# Designing a minibinder against a Rap1a/Tai family immunity protein

The target was a Rap1a/Tai family immunity protein from Desulfobulbus sp., possibly a single domain of it.

Target sequence: MKFFIVALSLLMASMAHAAENREFHVKNAEGLVEICGVSKEDPQYEKAKAFCHGYLVGAYQYYNATVEEKDRFICSSNQNISLSEVTNSFVAWAKRHPEYMKDQAADTLFRYLGEKYPCGSGK

Starting sequence of the 92-residue minibinder: MSKEERKRENAEKLLDVIKNFLESGGVEKMVKGGELFPGEYVDPEDYFLSLSAIFENLVEKLDDPEERKKFLEELEKYKKEFEELYEKAKKS

The site centred on a helical stretch of the target from Ala50 to Thr66, bordered by Val26, Ile81 to Ser84 and Gln104 to Ala106. The binder met it with helix 3, helix 1 and a loop. All structures and binding effects described here were computed, and none was measured. Each mutant was compared with its parent, the best design up to that point.

## The edges of the site

Mutating binder Lys13 to Ala was predicted to be very harmful. In helix 1, the lysine had packed against target Thr66, and without it the binder could no longer be placed reliably on the target. The long side chain may have helped to seat this helix, although one contact hardly explained so large a loss.

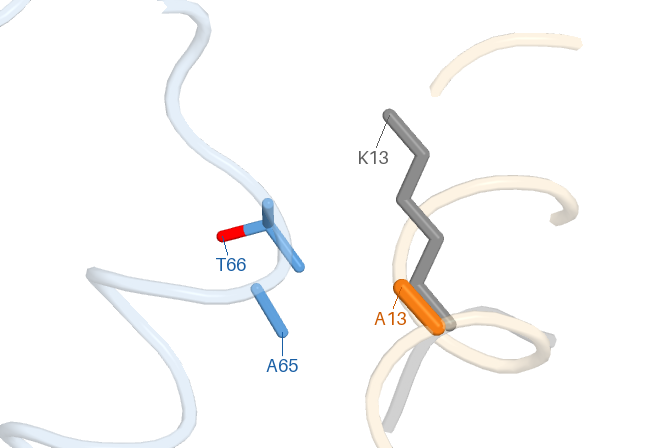
Binder Lys13 to Ala beside target Ala65 and Thr66, with the old side chain in gray, the new one in orange and target residues in blue. The close-ups each come from a single predicted structure, whose polar contacts are dashed; only those that persist from model to model count as bonds in the text.

Lys61 to Glu, in binder helix 3, was predicted to be helpful, and this mutant became the parent. Lysine had only rested against target Gln104, whereas glutamate also formed a hydrogen bond to it. A carboxylate suits a glutamine amide, but the gain could equally have come from removing the long, positively charged lysine.

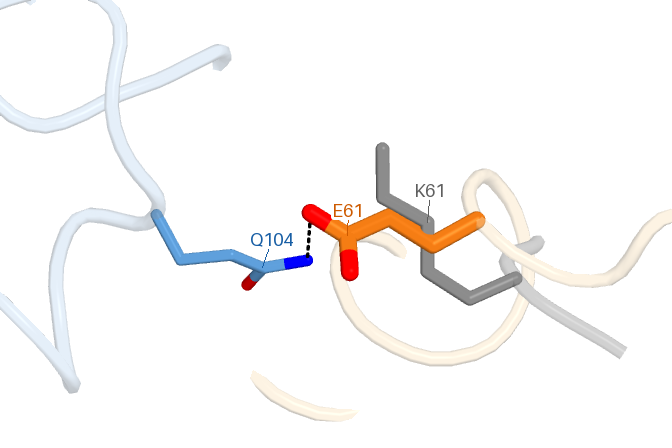
Binder Lys61 to Glu near target Gln104.

The prediction for binder Leu49 to Phe was that it was harmless. Leucine had only grazed target Arg22 and Phe51, and the new ring lay against Arg22. This extra contact from helix 3 brought no advantage, so leucine stayed.

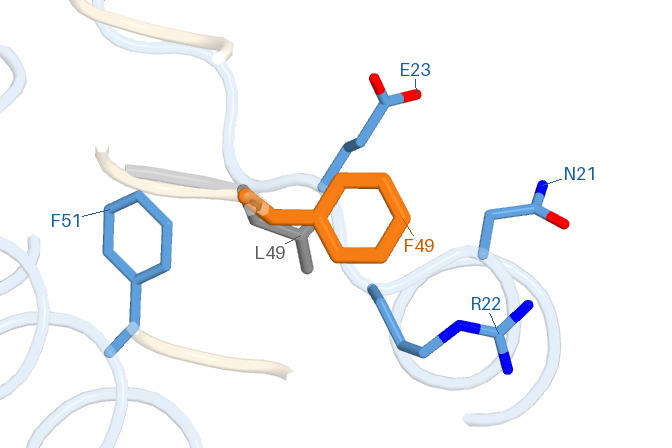
Binder Leu49 to Phe near target Arg22 and Phe51.

## Helix 3 and its surroundings

Changing binder Leu51 to Tyr was predicted to be severely harmful. Leucine had sat over target Gly58, and the mutant yielded no dependable model of the complex. Because glycine has no side chain, a partner helix can approach it closely, and the bulky tyrosine ring probably did not fit the gap.

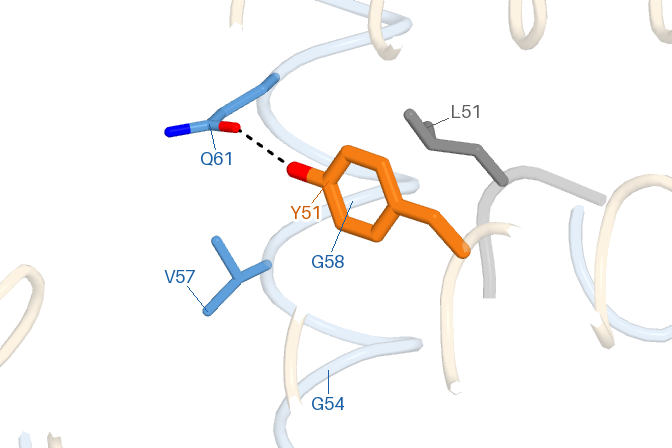
Binder Leu51 to Tyr facing target Gly54, Val57, Gly58 and Gln61.

In binder helix 4, Lys91 to Ser was predicted to be harmless. Neither residue made lasting contact with the target. Elsewhere, binder Ile54 picked up target Ala106, but the mutant was no better overall and was not carried forward.

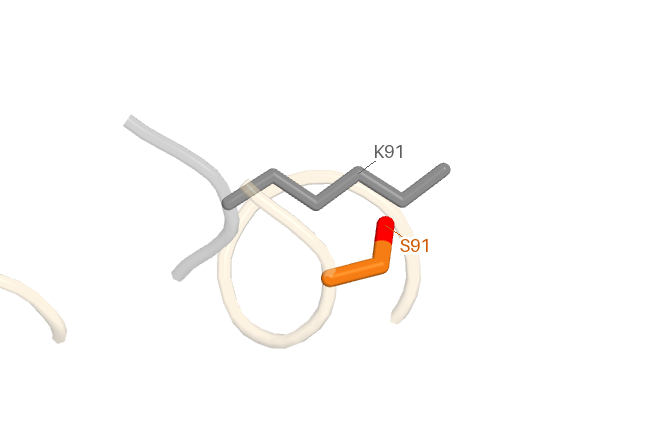
Binder Lys91 to Ser, with no target residue close enough to be drawn.

Binder Ile54 to Leu, a swap between isomers, was predicted to be harmful. Isoleucine had nestled among target Tyr55, Ala59 and Tyr62, and leucine kept all three while adding Ala106. Binder Asn10 also reached target Tyr62, and binder Ser50 gained a hydrogen bond to the backbone of target Phe51. These additions did not account for the decline, which suggested that the pocket preferred the shape of isoleucine, branched close to the backbone.

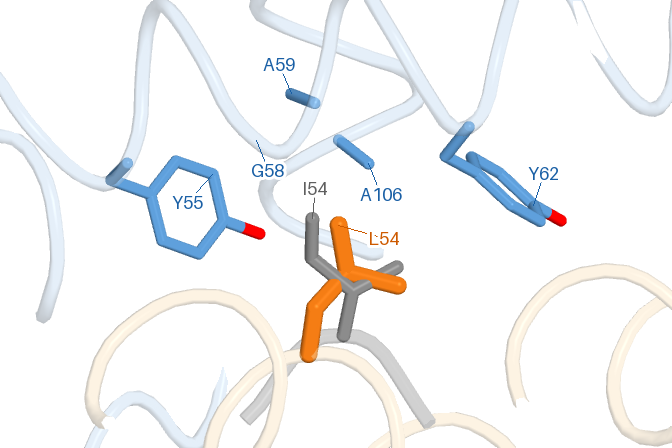
Binder Ile54 to Leu among target Tyr55, Gly58, Ala59, Tyr62 and Ala106.

Shortening binder Glu60 to Asp had no appreciable predicted effect. Although this position lay in helix 3, neither acid engaged the target steadily. Binder Val42 gained a contact with target Gly54, and the parent was retained.

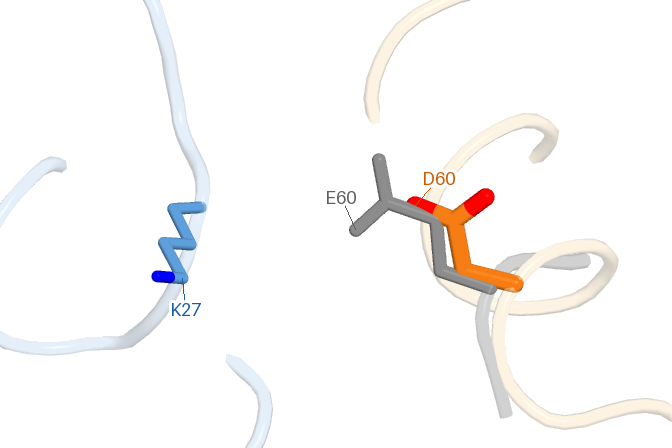
Binder Glu60 to Asp near target Lys27.

Replacing binder Tyr47 with Met was predicted to be harmful. The tyrosine had spread across target Val57, Gly58 and Gln61, while methionine held only Val57. A narrow, flexible chain seemed a poor substitute for a flat ring on this shallow surface.

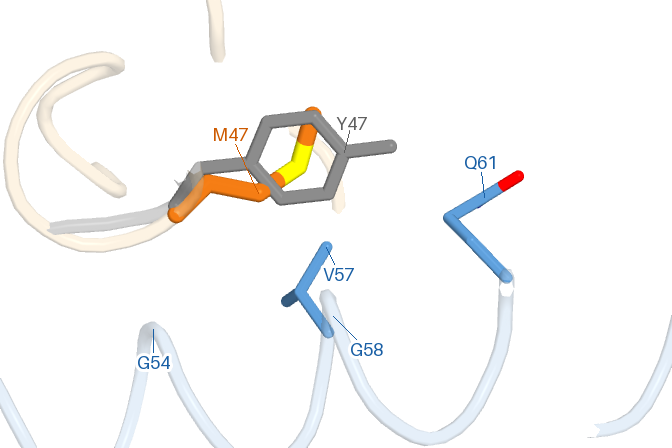
Binder Tyr47 to Met opposite target Gly54, Val57, Gly58 and Gln61.

Binder Ser50 to Gly was predicted to be helpful, and it joined Glu61 in the new parent. Serine had packed on target Tyr55 and made a hydrogen bond to its backbone. Glycine gave up both and merely brushed target Phe51, Gly54 and Tyr55, but binder Ala53 now settled against Tyr55. Glycine usually costs a helix some stability, yet here removing the side chain may have let the two helices fit together better.

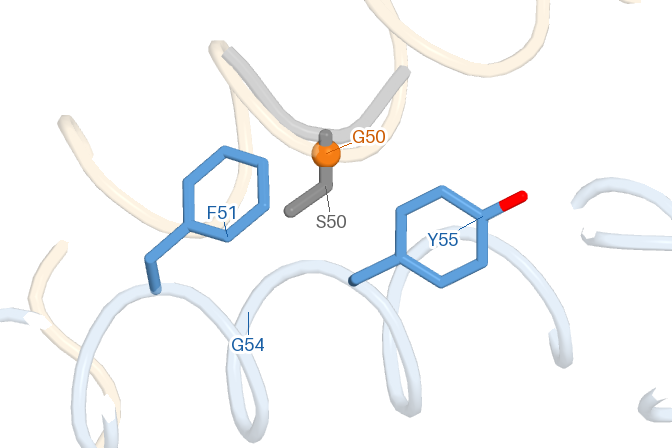
Binder Ser50 to Gly against target Phe51, Gly54 and Tyr55.

## The loop and the helical contacts

In the binder's loop, Leu36 to Phe was predicted to be harmless. Both side chains leaned on target Val57, and the larger one found no further partner. Either hydrophobic residue appeared adequate, and leucine remained.

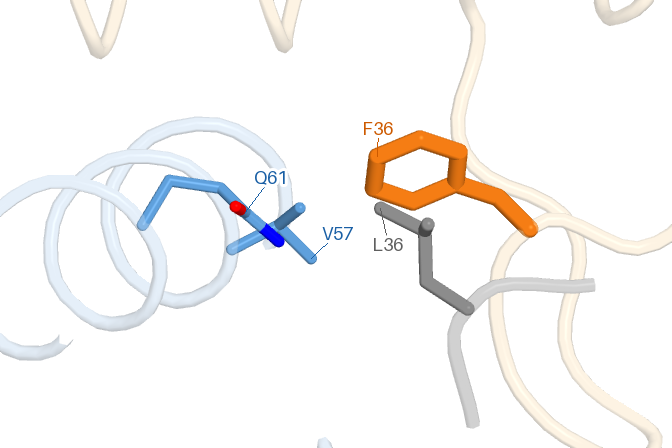
Binder Leu36 to Phe near target Val57 and Gln61.

For binder Ile54 to Met, the predicted effect was harmful. Methionine preserved the contacts with target Tyr55, Ala59 and Tyr62 and added Gly58. Binder Asn57 and Glu61 gained contacts with target Gln104, but binder Ala53 lost its packing on target Tyr55. Like leucine, methionine touched more of the target and fared worse, again suggesting that the compact shape of isoleucine mattered.

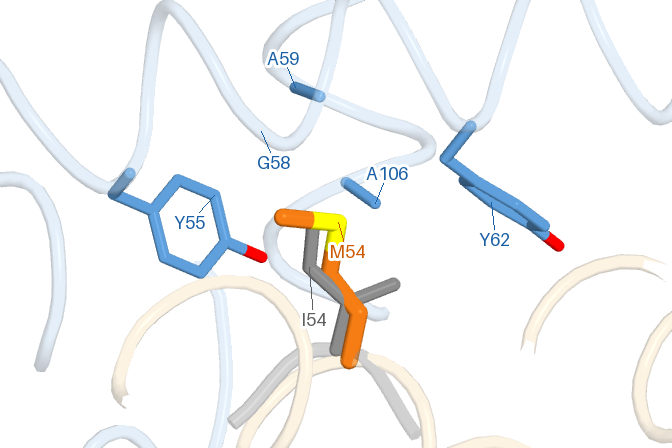
Binder Ile54 to Met among target Tyr55, Gly58, Ala59, Tyr62 and Ala106.

Reversing a charge with binder Lys13 to Glu was also predicted to be harmful. Glutamate still packed against target Thr66, so the contacts offered no explanation. Together with the larger loss for alanine, this suggested that both the length and the positive charge of lysine contributed.

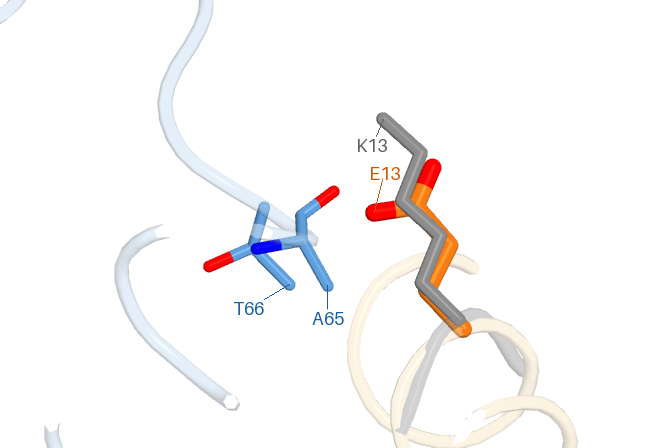
Binder Lys13 to Glu beside target Ala65 and Thr66.

Binder Leu51 to Ser was predicted to be harmless, leaving the parent unchanged. Serine scarcely reached target Gly58, but binder Ile54 now packed on that glycine, and binder Asn10 met target Tyr62. Set beside the tyrosine mutant, this implied that avoiding excess bulk mattered more than leucine's own contact.

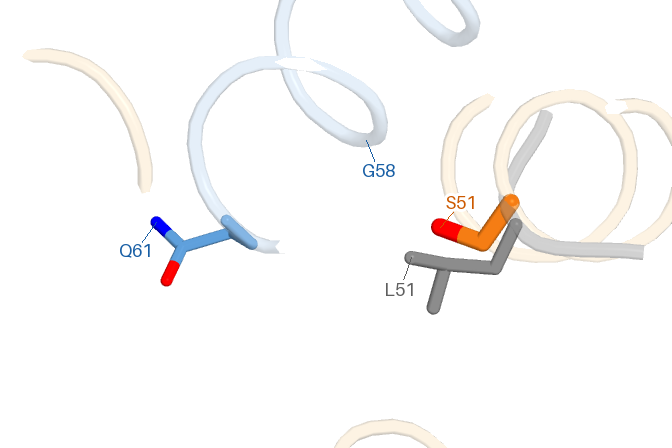
Binder Leu51 to Ser facing target Gly58 and Gln61.

## The flanking loops and the central patch

Removing a charge from the binder's loop with Glu40 to Gln was neutral in the prediction, and glutamate stayed. It had packed on target Ser82 and Leu83 and made a hydrogen bond to the Leu83 backbone. Glutamine kept the Leu83 packing and bonded to the backbone of target Ile81 instead, while binder Val42 gained target His53 and Val57. An exposed backbone offers both donors and acceptors, which may explain why either an acid or an amide served.

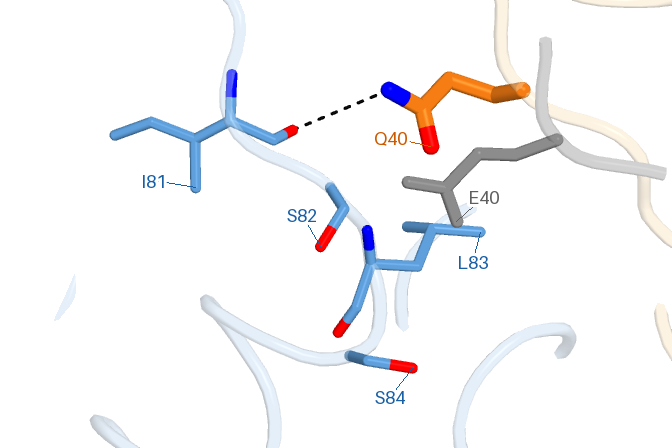
Binder Glu40 to Gln alongside target Ile81 to Ser84.

Binder Glu61 to Val was predicted to be harmless and was not adopted. Valine lost the hydrogen bond to target Gln104 and hardly touched it, though the backbone of binder Asn57 now bonded to that residue. The glutamate's bond thus looked dispensable, and its earlier benefit may have come mainly from displacing lysine.

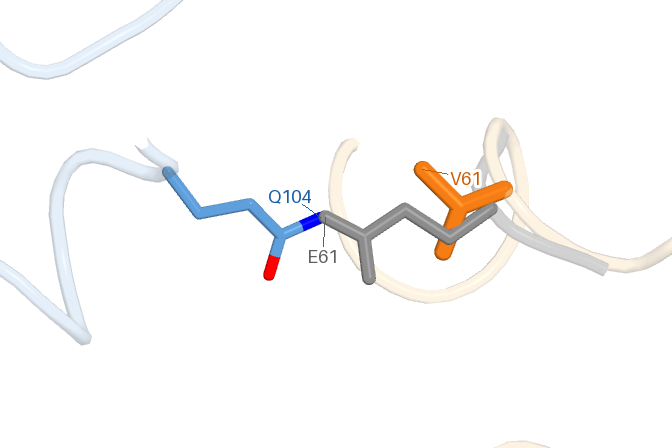
Binder Glu61 to Val near target Gln104.

The binder mutation Tyr47 to Phe was likewise predicted to be harmless. Phenylalanine covered target Val57, Gly58 and Gln61 just as tyrosine had. Tyrosine was kept, but the comparison with methionine pointed to the ring, rather than the hydroxyl, as the useful feature.

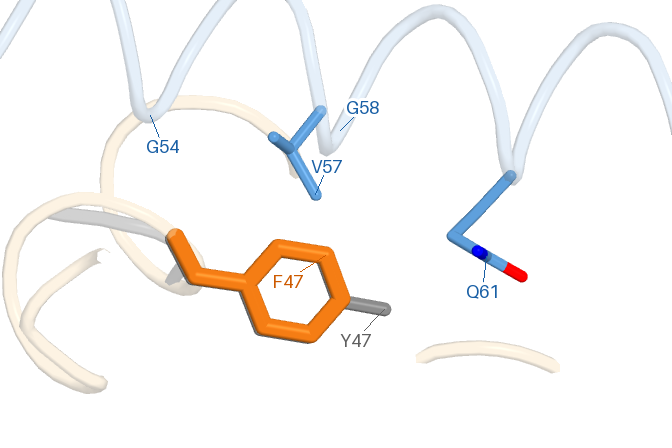
Binder Tyr47 to Phe opposite target Gly54, Val57, Gly58 and Gln61.

With binder Glu40 to Asp, predicted binding was essentially unchanged, as was the parent. The shorter acid kept the packing on target Ser82 and Leu83 and the hydrogen bond to the Leu83 backbone, and binder Val42 gained target His53. The loop could apparently absorb the difference in length.

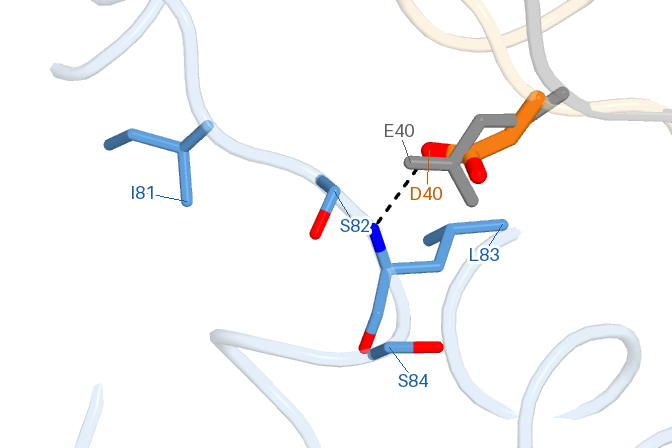
Binder Glu40 to Asp alongside target Ile81 to Ser84.

Trimming binder Glu61 to Asp was predicted to be harmless and gave no reason to replace the parent. Aspartate fell short of a hydrogen bond to target Gln104, and the backbone of binder Asn57 again supplied one. As with valine, a direct bond from this side chain seemed unnecessary.

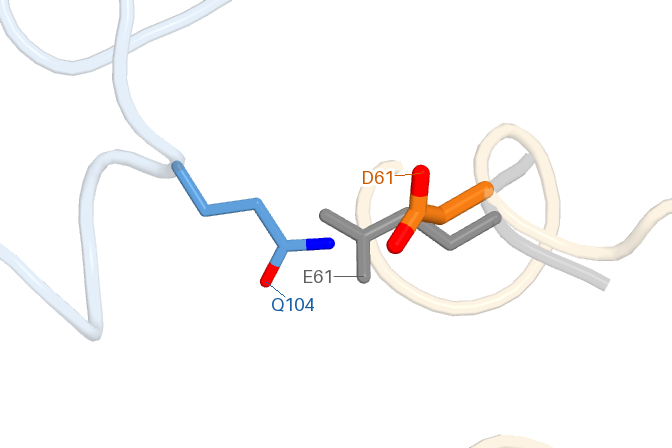
Binder Glu61 to Asp near target Gln104.

## What the target wants from a binder

The best design carried two mutations, Lys61 to Glu and Ser50 to Gly. It was predicted to be far better than the starting design, and its interface was modelled with confidence.

Final sequence: MSKEERKRENAEKLLDVIKNFLESGGVEKMVKGGELFPGEYVDPEDYFLGLSAIFENLVEELDDPEERKKFLEELEKYKKEFEELYEKAKKS

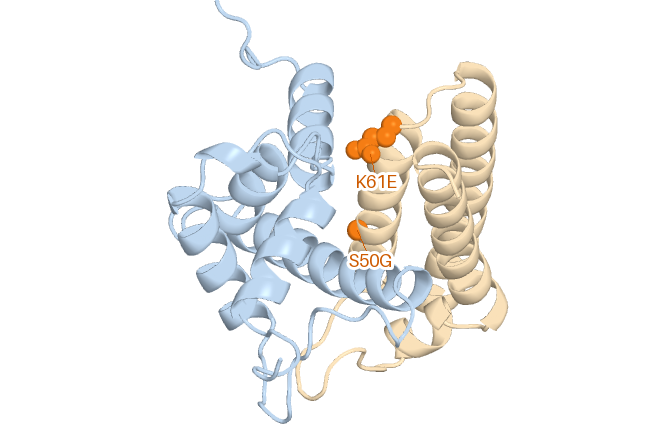
The final complex, with the target in pale blue, the binder in pale orange and the residues that differ from the start as orange spheres.

The predictions favored a close fit of binder helix 3 against the target's glycine-bearing helix. That meant an aromatic ring at binder position 47 over target Val57, Gly58 and Gln61, glycine at binder position 50, and isoleucine at binder position 54 among target Tyr55, Ala59 and Tyr62. In helix 1, they favored lysine at position 13 beside target Thr66.

Other binder positions were more permissive in the models. Position 51 accepted leucine or serine, positions 36 and 49 leucine or phenylalanine, and position 40 an acid or amide able to bond to the target backbone. At position 61, glutamate improved on lysine, and valine or aspartate did about as well as glutamate.

The binder residues that the predictions disfavored were alanine or glutamate at 13, methionine at 47, bulky tyrosine at 51, and leucine or methionine at 54. Added contacts alone were a poor guide to predicted binding, which appeared to depend more on how well each side chain fitted its space.